The binder covers a surface of the target where helix, strand and loop meet: a helical face lined with polar and small residues, the ends of neighbouring strands, and a mobile-looking stretch of loop rich in aromatic and small residues. The target is a bacterial aldo/keto reductase, possibly a single domain of it, from a family that typically reduces aldehydes and ketones with a nicotinamide cofactor. The binder is a minibinder of three helices. Every structure and every ranking here comes from a prediction model's view of the interface; none is a laboratory result.

Target sequence: NGPRVSAIGLGCMGMSAFYGAHDDSTSIKTLHYALDQGVTLLDTADMYGPYTNERLVGRAIADRRDRVFLATKFGIVLDPANPMARGVNGRPEYVRRSCEQSLQRLGVDHIDLYYQHRVDPSVPIEETVGAMADLVREGKVRYRAV

Starting binder sequence: GESLPEFLFRVLKKLERLIRDEGVTFKSEKDMKRAVLKFVKKEVKEYEKRNGKKLSKKEFELVVSQSASFVFYLHFMH

Here is the predicted structure of the unmutated complex.
């Protein structure tokens, strides 16, 4: 909490139609302008859209990846048959698969901050954290949080 | 003049200051959406006067939706 909580960052959720209207071209230009103004942190998630927010962010940063501290999230499970249903999954296999899919959607070889969007109470937290630590060791993630 | 992306970024930064620095809060998502709409209408009116042009309905709706989503993100989630 100190004075550093105002560090420059931008949450990207609204660019993928959370409350209706969206336009990819305007969103990308806004992200570019934000980076030009000194924003460094972009915060997305696999469930935003779903998936389309990560793809949009990936498009926006494709030619400037090194200027961005990229954060994304895993752990909320969407039901294709019921889009309003929300499950959770913190199992190691799921954590790994989610990260690899996020890397693919973002078009990047690593994520700067990867964190659990919602805790899965059916999984001992050390198992989730262990899978995240493996991803750090493998170079797919720089920093992790739960 | 100021482009739509530049204006949108400026609006989002103002909202961030109001929420994080000045402590504006909302009792419900409905109250938040109403407050954001009122705020955006004022900002757009000033933008249009300053820049001598009108936003289309689509552009206005975009500013409202992205502002509301951003405030929701700041106040209720990440």
């Amino acid at each position: 909490n100190g004075p550093r909580v105002s560090a420059i960052g931008l949450g990207c959720m609204g660019m993928s139609a959370f409350y209706g209207a969206h336009d990819d071209s305007t969103s990308i230009k806004t992200l570019h302008y934000a980076l030009d103004q000194g924003v460094t942190l972009l915060d997305t998630a696999d469930m935003y859209g779903p998936y389309t927010n990560e793809r949009l962010v990936g498009r926006a940063i494709a030619d400037r990846r090194d200027r961005v501290f990229l954060a994304t999230k895993f752990g909320i499970v969407l039901d294709p048959a019921n889009p309003m249903a929300r499950g959770v999954n913190g199992r190691p296999e799921y954590v790994r698969r989610s990260c690899e899919q996020s890397l693919q959607r973002l078009g990047v070889d690593h994520i700067d901050l990867y964190y659990q969007h919602r805790v899965d109470p059916s999984v001992p937290i050390e198992e989730t954290v262990g899978a995240m630590a493996d991803l750090v060791r493998e170079g797919k993630v720089r920093y992790r949080a739960v | 003049g100021e482009s739509l992306p530049e204006f949108l970024f400026r609006v989002l930064k103002k909202l961030e200051r109001l929420i994080r620095d000045e402590g504006v809060t909302f009792k419900s998502e409905k109250d938040m959406k109403r407050a954001v709409l009122k705020f955006v209408k004022k900002e757009v009116k000033e933008y249009e006067k300053r820049n001598g042009k009108k936003l289309s309905k689509k552009e206005f709706e975009l500013v409202v939706s992205q502002s509301a989503s951003f405030v929701f993100y700041l106040h209720f989630m990440h």

In the starting design, helix 1 of the binder lies along the target helix that holds Thr26, Lys29, Thr30, Tyr33, Ala34 and Gln37. Binder Leu4, Pro5, Glu6 and Phe9 make most of those contacts. Helix 2 reaches the target's loop residue Tyr19 through Glu29, Met32 and Lys33. Helix 3 runs across the middle, with Leu62 against His22, Asp23 and Thr26, Gln66 hydrogen-bonded to Ser27, and Tyr73 hydrogen-bonded to Asp43. Each trial below edits the best design so far, and its edits are carried forward only if the result ranks better.

## Trial 1: Phe70 to His and His78 to Asn

Both edits fall toward the end of the binder, Phe70 on helix 3 and His78 in the closing loop. Together they rank better than the start, so both are carried forward. Phe70 packs against the target's Leu10, whereas His70 only grazes Leu10 and Gly11. His78 offers a backbone hydrogen bond to Tyr48, and Asn78 has no lasting contact. Elsewhere, Gln66 now packs on Gly14 and Tyr73 on Met13. The local losses do not explain the gain, and the pair cannot be separated.

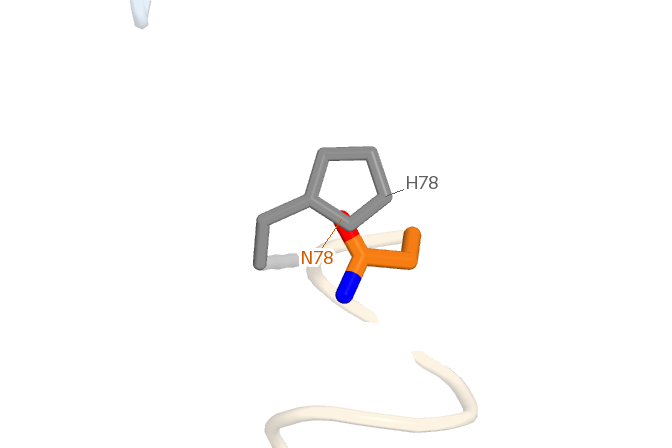
Close-up of His78 to Asn, with the old binder laid onto the new pose, the old side chain gray and the new one orange; no target residue, which would be blue, is close enough to be drawn. Throughout, dashed lines are the polar contacts of just the one model drawn; the discussion ignores those that don't recur across predictions.

## Trial 2: Glu16 to Gln and Gln66 to Ala

This pair ranks far worse, and the best design so far stands. Glu16, on helix 1, only brushes the target's Val5, Ser6 and Gly9. Gln66, on helix 3, packs on Gly14 and Met15 and hydrogen-bonds to Ser27. The model finds no reliable pose for the variant, so its new contacts cannot be read. Alanine has no polar group with which to replace the Ser27 bond, which may contribute, but the trial does not divide the blame between the edits.

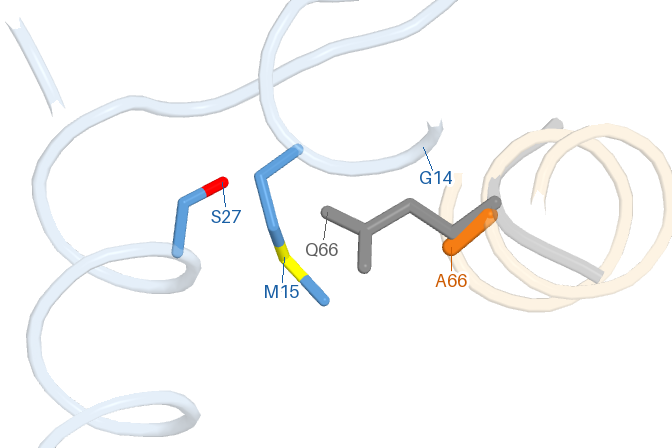
Close-up of Gln66 to Ala beside the target's Gly14, Met15 and Ser27.

## Trial 3: Ser69 to Thr

Ser69 sits on helix 3, against the target's Gly14 and Phe18. Its replacement by threonine is predicted to be deleterious, and serine stays. Thr69 keeps both contacts and even adds a side-chain hydrogen bond to the backbone of Tyr19. Around it, though, Phe9 loses Gln37, Phe72 loses Met13 and Tyr73 loses Gly11, while Phe9 and Lys13 gain Leu10 and Glu16 gains a hydrogen bond to the backbone of Gly11. The extra bulk of threonine may be enough to unsettle the neighbouring contacts.

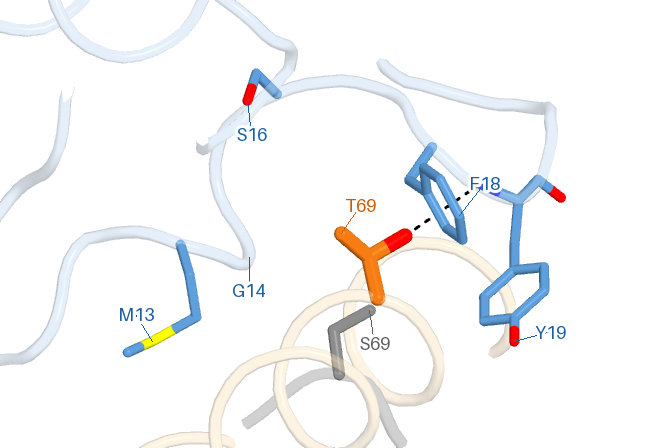
Close-up of Ser69 to Thr, with the target's Met13, Gly14, Ser16, Phe18 and Tyr19.

## Trial 4: Glu6 to Leu and Met77 to Gln

The two edits sit at opposite ends of the binder chain, and together they are predicted to impair binding severely; neither is kept. Glu6, on helix 1, packs on the target's Tyr33, and Met77, on helix 3, packs on Met13. The variant gives no trustworthy pose. One edit removes a charge and the other puts a polar side chain where a nonpolar one met methionine. Either change could plausibly hurt, and nothing here tells them apart.

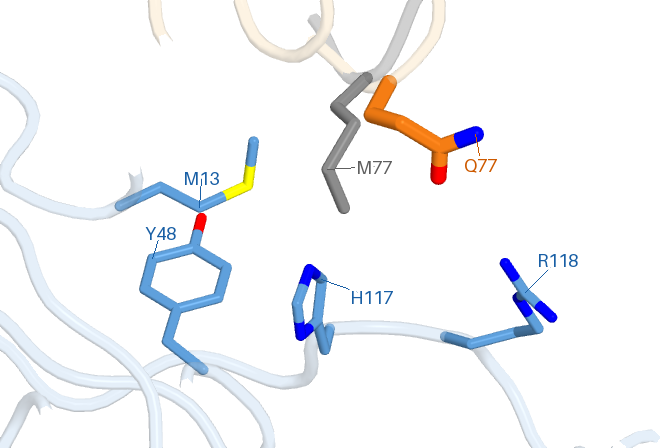
Close-up of Met77 to Gln, the variant laid onto the earlier design's pose, with the target's Met13, Tyr48, His117 and Arg118.

## Trial 5: Phe9 to Tyr

Phe9 is the helix 1 residue that packs against Tyr33, Ala34, Gln37 and Val39 of the target. With tyrosine there, the design ranks worse, and phenylalanine remains. Tyr9 touches the same residues, so its own contacts do not account for the drop. Some others shift: Gln66 loses Met15, Phe72 loses Met13 and Tyr73 loses Gly11, against gains by Lys13, Glu16 and His70 at Leu10, Gly11 and Met13 respectively. A likely reason is that the added hydroxyl is polar yet gains no hydrogen bond in the model.

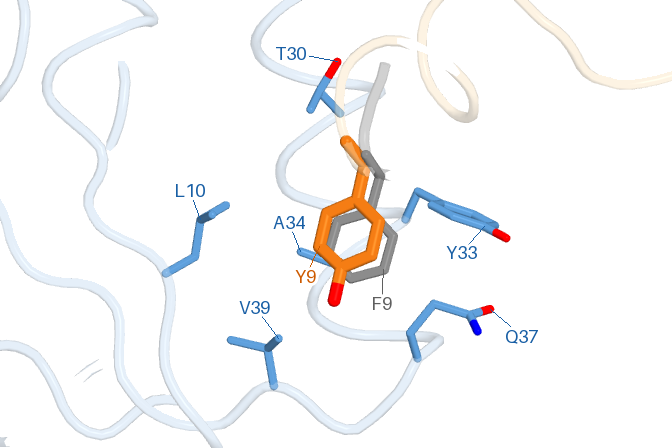
Close-up of Phe9 to Tyr among the target's Leu10, Thr30, Tyr33, Ala34, Gln37 and Val39.

## Trial 6: Arg20 to Ile and Ser65 to Met

Affinity is expected to fall sharply with this pair, which is not carried forward. Arg20, late in helix 1, packs on the target's Val5 and hydrogen-bonds to its backbone through the side chain. Ser65, on helix 3, does the same at Ala21. No dependable pose emerges for the variant. Isoleucine and methionine side chains cannot make ordinary hydrogen bonds like those two, which probably matters, though the share of each edit is unknown.

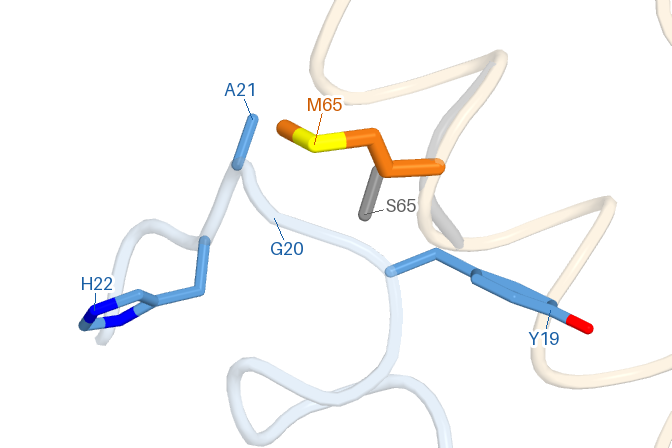
Close-up of Ser65 to Met, the variant laid onto the earlier design's pose, with the target's Tyr19, Gly20, Ala21 and His22.

## Trial 7: Ala68 to Tyr

On helix 3, Ala68 packs against the target's Tyr19. The edit to tyrosine ranks far worse, and alanine stays. Tyr68 still meets Tyr19, but Phe9 loses Gln37, Ser69 loses Phe18 and Tyr73 loses Gly11; the one gain is Met77 packing on Met47. The much larger side chain may push on the surrounding interface, since contact with Tyr19 itself survives.

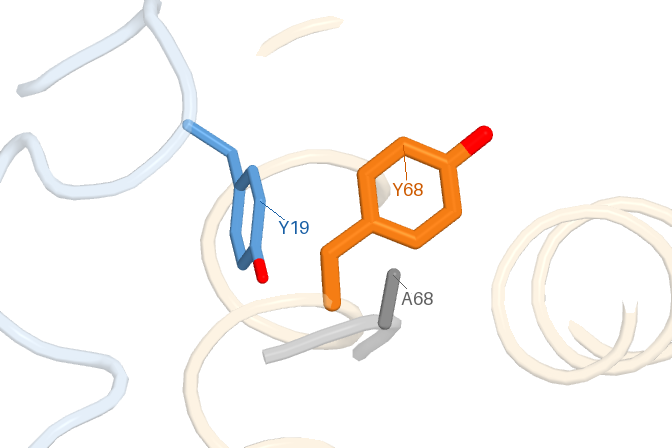
Close-up of Ala68 to Tyr facing the target's Tyr19.

## Trial 8: Glu61 to Asp

Glu61 lies near the start of helix 3 and has only a marginal contact with the target's Ala21. Shortening it to aspartate is predicted to be neutral, so the best design so far keeps its glutamate. Asp61 has the same faint contact. Ser65 gains a side-chain hydrogen bond to the backbone of Tyr19, while Gln66 loses Gly14. The result fits a position that contributes little, where the charge is unchanged.

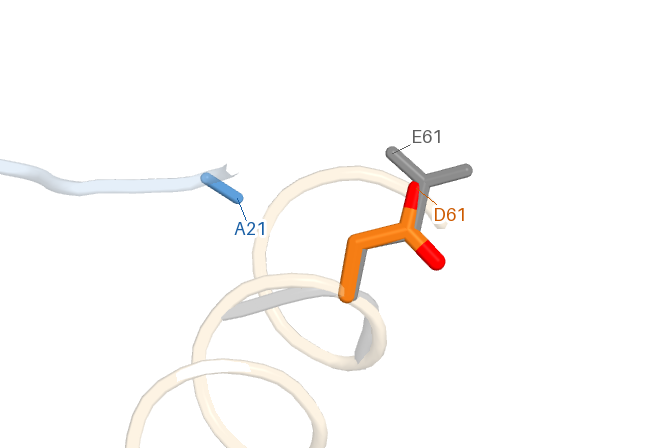
Close-up of Glu61 to Asp near the target's Ala21.

## Trial 9: Pro5 to Ser and Glu6 to Asp

These neighbours open helix 1. Changed together, they are predicted to be strongly deleterious, and the original pair stays. Pro5 packs on Lys29 and Thr30 of the target, and Glu6 on Tyr33. The model cannot place the variant with confidence. Serine is smaller and more polar than proline, and aspartate is shorter than glutamate, so both edits may weaken packing; which one matters more is open.

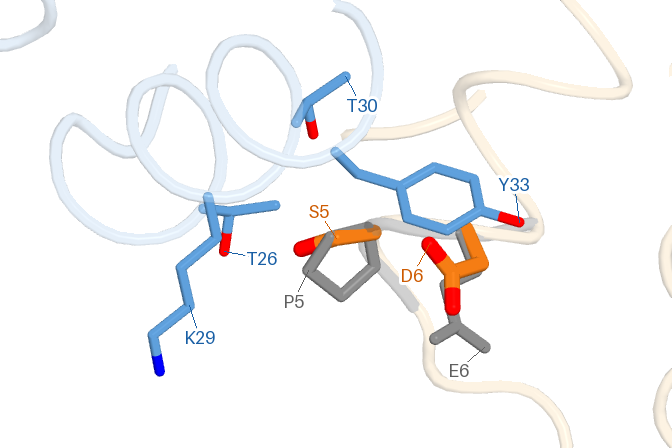
Close-up of Pro5 to Ser and Glu6 to Asp, the variant laid onto the earlier design's pose, with the target's Thr26, Lys29, Thr30 and Tyr33.

## Trial 10: Pro5 to Val and Phe9 to Thr

A large drop follows here too: the variant ranks far worse and is set aside. Before the edits, Pro5 covers Lys29 and Thr30, while Phe9 covers Tyr33, Ala34, Gln37 and Val39. Afterward there is no pose firm enough to interpret. Threonine lacks the aromatic ring and much of the bulk of phenylalanine, a probable handicap against so broad a patch, but the change at Pro5 may share the blame.

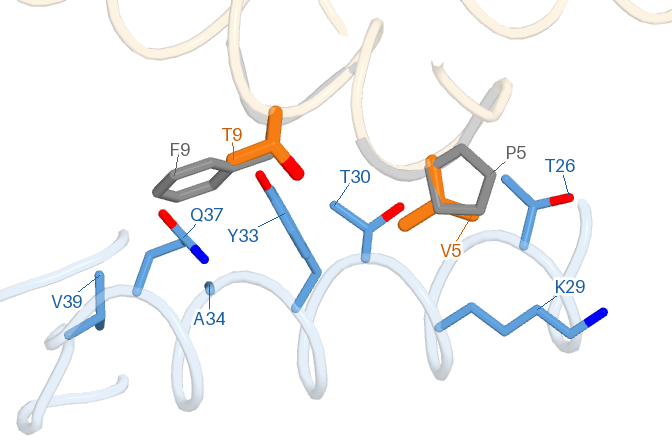
Close-up of Phe9 to Thr and Pro5 to Val, the variant laid onto the earlier design's pose, with the target's Thr26, Lys29, Thr30, Tyr33, Ala34, Gln37 and Val39.

## Trial 11: Pro5 to Thr and Ala68 to Ser

One edit is on helix 1 and the other on helix 3. The combination is predicted to impair binding by a wide margin, and neither edit is kept. Locally little is lost: Thr5 still packs on Lys29 and Thr30 and adds Tyr33, and Ser68 still packs on Tyr19. The whole pose shifts, however. Leu4 loses Thr26, Phe9 loses Gln37 and Gln66 loses Gly14, while Phe9 and Lys13 gain Leu10 and Leu12 gains Met15. The contacts do not show which edit drives the shift.

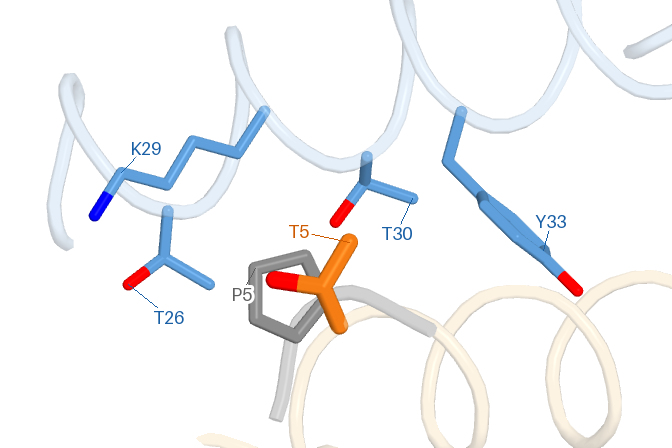
Close-up of Pro5 to Thr, with the target's Thr26, Lys29, Thr30 and Tyr33.

## Trial 12: Lys33 to Leu

Lys33, on helix 2, packs on the target's Tyr19. Leucine in its place is expected to reduce affinity greatly, and lysine is retained. Leu33 also packs on Tyr19, and His70, Met77 and Glu16 pick up contacts at Gly11, Met47 and the Gly11 backbone. The only listed loss is Ser69 against Phe18. The contacts therefore do not explain so large a drop; the lost positive charge is one possible cause.

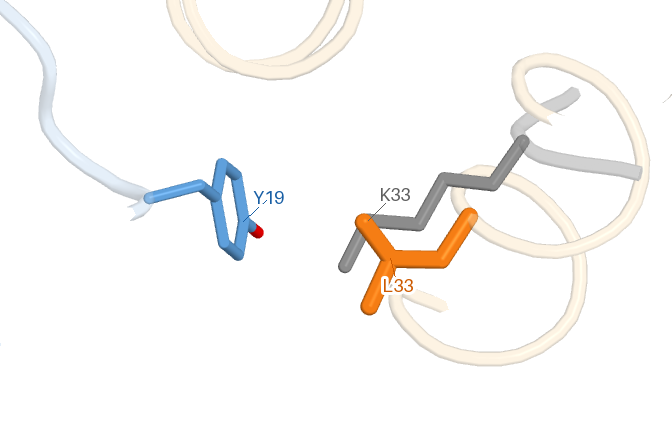
Close-up of Lys33 to Leu against the target's Tyr19.

## Trial 13: Lys13 to Arg and Leu62 to Phe

Lys13, on helix 1, hydrogen-bonds through its side chain to the backbone of the target's Gly9. Leu62, on helix 3, packs on His22, Asp23 and Thr26. With both changed, the design ranks far worse, and both original residues stay. Its pose is too uncertain to show what replaces these contacts. Arginine keeps the charge but is larger than lysine, and phenylalanine is larger than leucine, so crowding is a possible cause at either site.

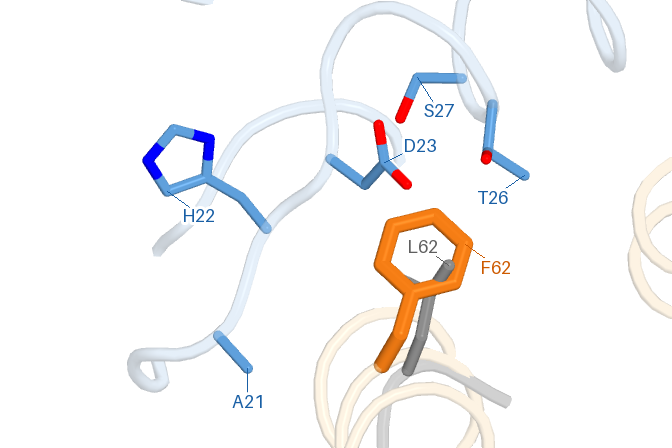
Close-up of Leu62 to Phe, with the target's Ala21, His22, Asp23, Thr26 and Ser27.

## Trial 14: Phe9 to Leu and Tyr73 to Val

Both edits replace an aromatic side chain with a smaller aliphatic one, and the pair is predicted to be highly deleterious. The best design so far is unchanged. Phe9 packs on Tyr33, Ala34, Gln37 and Val39; Tyr73, on helix 3, packs on Gly11, Met13, Asp43 and Tyr48 and hydrogen-bonds to Asp43. The variant has no clear pose. Valine has no hydroxyl to keep the Asp43 bond, a plausible part of the loss, but Phe9 changed as well.

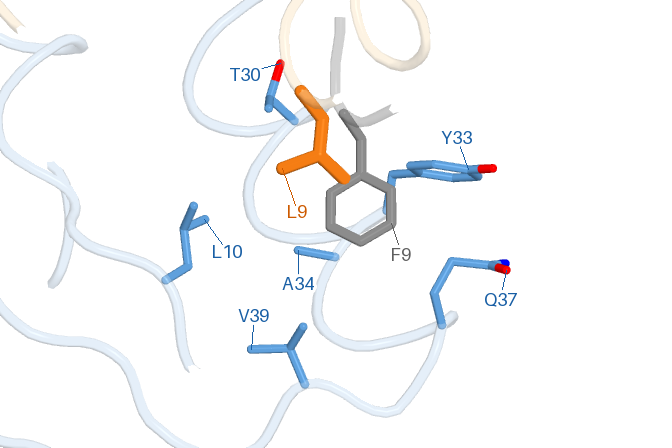
Close-up of Phe9 to Leu, with the target's Leu10, Thr30, Tyr33, Ala34, Gln37 and Val39.

## Trial 15: Leu62 to Phe and Met77 to Tyr

This helix 3 pair ranks far worse and goes no further. Phe62 holds on to His22, Asp23 and Thr26. Tyr77 gives up Met13 for Met47 and Arg86, and its backbone hydrogen-bonds to His117. Gln66 changes as well, trading its Ser27 hydrogen bond and Gly14 packing for hydrogen bonds to the backbones of Gly14 and Met15. The displaced Gln66 and the lost Met13 contact may both matter, but neither edit can be singled out.

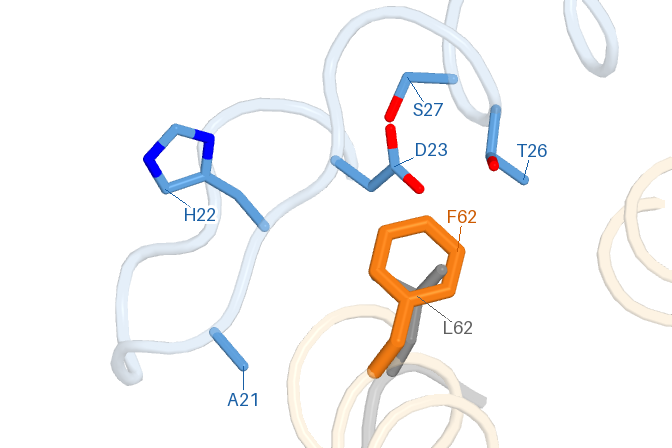
Close-up of Leu62 to Phe, with the target's Ala21, His22, Asp23, Thr26 and Ser27, here from the pairing with Met77 to Tyr.

## Trial 16: Leu4 to Phe

Leu4, at the start of helix 1, packs on the target's Thr26. Replacing it with phenylalanine is predicted to impair binding severely, so leucine stays. No credible pose is found, and the fate of the Thr26 contact is unknown. Since this edit stands alone, the loss belongs to it. The bulkier aromatic ring probably fits less well than leucine beside a small threonine.

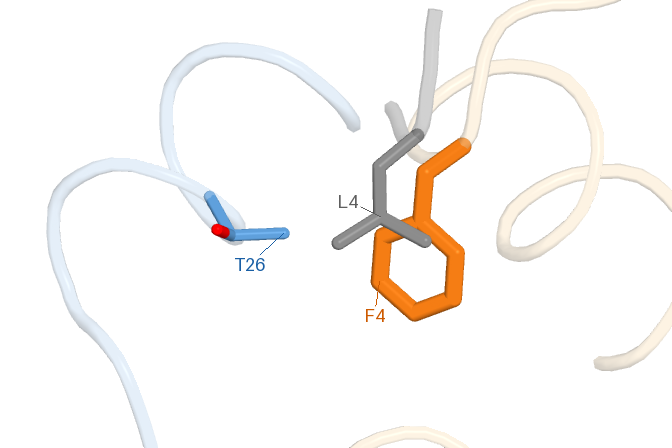
Close-up of Leu4 to Phe at the target's Thr26.

## Trial 17: Glu29 to Asp and Tyr73 to Leu

Glu29, on helix 2, packs on and hydrogen-bonds to Tyr19 of the target; Tyr73, on helix 3, reaches Gly11, Met13, Asp43 and Tyr48. The two edits together rank far worse and are not adopted. Asp29 has no lasting contact, Leu73 barely meets Tyr48, and the pose shifts, with Gln66 losing Met15 and Phe72 losing Met13. Leucine cannot form the Asp43 hydrogen bond, which probably contributes, though the trial leaves the role of Asp29 unsettled.

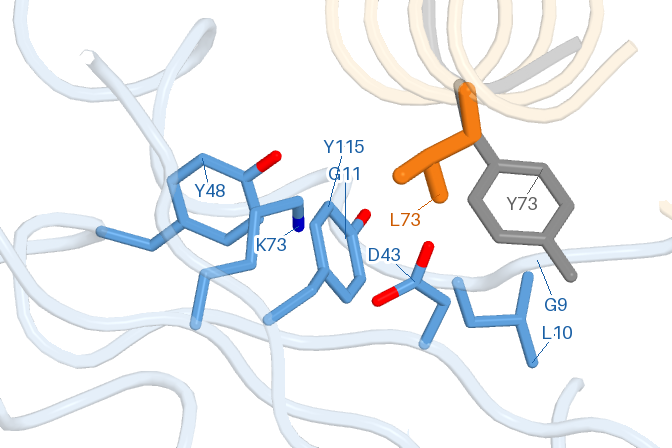
Close-up of Tyr73 to Leu, the old binder laid onto the new pose, with the target's Gly9, Leu10, Gly11, Asp43, Tyr48, Lys73 and Tyr115.

## Trial 18: Gln66 to Ala

Here the helix 3 edit from trial 2 is made alone. It again ranks far worse, so glutamine stays. Ala66 barely reaches Gly14, and both the Met15 packing and the Ser27 hydrogen bond disappear. New contacts by Ser69, His70 and Met77, at the Phe18 backbone, Gly11 and Met47, do not make up for them. Losing the polar side chain is the likely reason, and this edit alone is enough for a large predicted loss; the effect of Glu16 to Gln remains unknown.

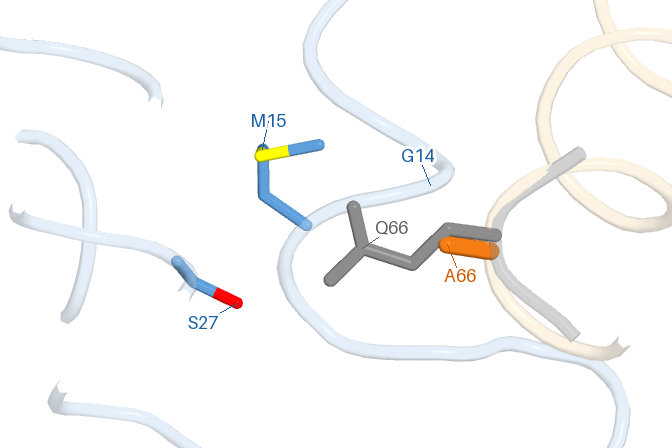
Close-up of Gln66 to Ala, made alone, beside the target's Gly14, Met15 and Ser27.

## Trial 19: Glu29 to Asp

This is the helix 2 edit from trial 17, now without the change at Tyr73. It is predicted to improve binding, and Asp29 is carried forward. The shorter side chain keeps its hydrogen bond to Tyr19 but no longer packs on it. Met77 gains Met47 and a backbone hydrogen bond to Tyr48, and His70 gains Gly11; Gln66 loses Gly14 and Ser69 loses Phe18. Keeping the acidic group in a smaller side chain may suit this spot. The result also points to Tyr73 to Leu, or its combination with Asp29, as the source of the loss in trial 17.

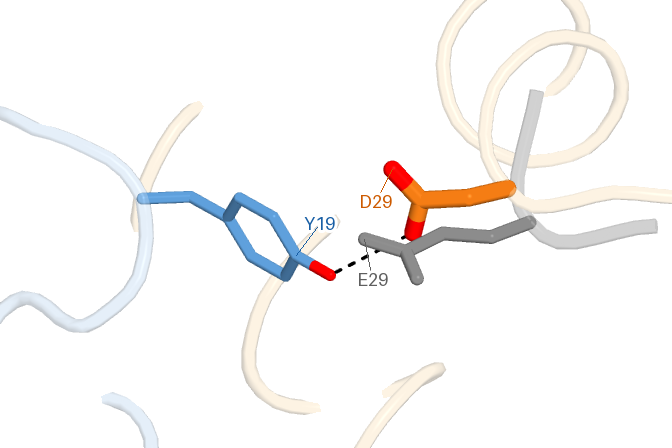
Close-up of Glu29 to Asp at the target's Tyr19.

## The best design and what the target favors

The best design overall carries Asp29, His70 and Asn78, and it ranks far better than the start.

Final binder sequence: GESLPEFLFRVLKKLERLIRDEGVTFKSDKDMKRAVLKFVKKEVKEYEKRNGKKLSKKEFELVVSQSASHVFYLHFMN

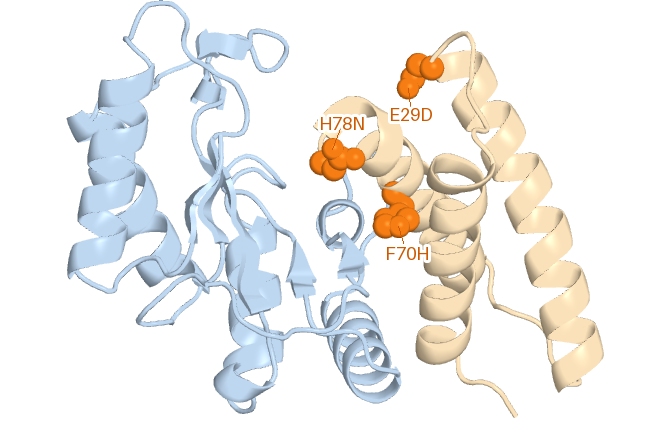
The whole final complex, with the target pale blue, the binder pale orange, and the side chains that differ from the start, at positions 29, 70 and 78, as orange spheres.

The predictions favor a nonpolar helix 1 face against the target's helix. Phe9 should stay phenylalanine: tyrosine alone ranks worse, and threonine and leucine fail in pairs. Leu4 should not grow to phenylalanine. Pro5 and Glu6 are best left alone, although every change there came with another edit.

Around the target's Tyr19, the predictions favor an acidic residue at position 29, with aspartate ahead of glutamate, and lysine rather than leucine at position 33. Small side chains suit positions 68 and 69, where Ala68 to Tyr and Ser69 to Thr each rank worse on their own.

In the center, Gln66 is the clearest polar requirement, with its hydrogen bond to Ser27. Tyr73, bonded to Asp43, also appears important, but valine and leucine were tried there only in pairs. Leu62, Ser65 and Met77 carry similar doubt, as do Lys13 and Arg20. Position 61 tolerates either acid. The gain from His70 and Asn78 belongs to the two together. Above all, the predictions warn against adding bulk at tight positions, removing hydrogen-bonding side chains, and assuming that a preserved contact means a preserved interface.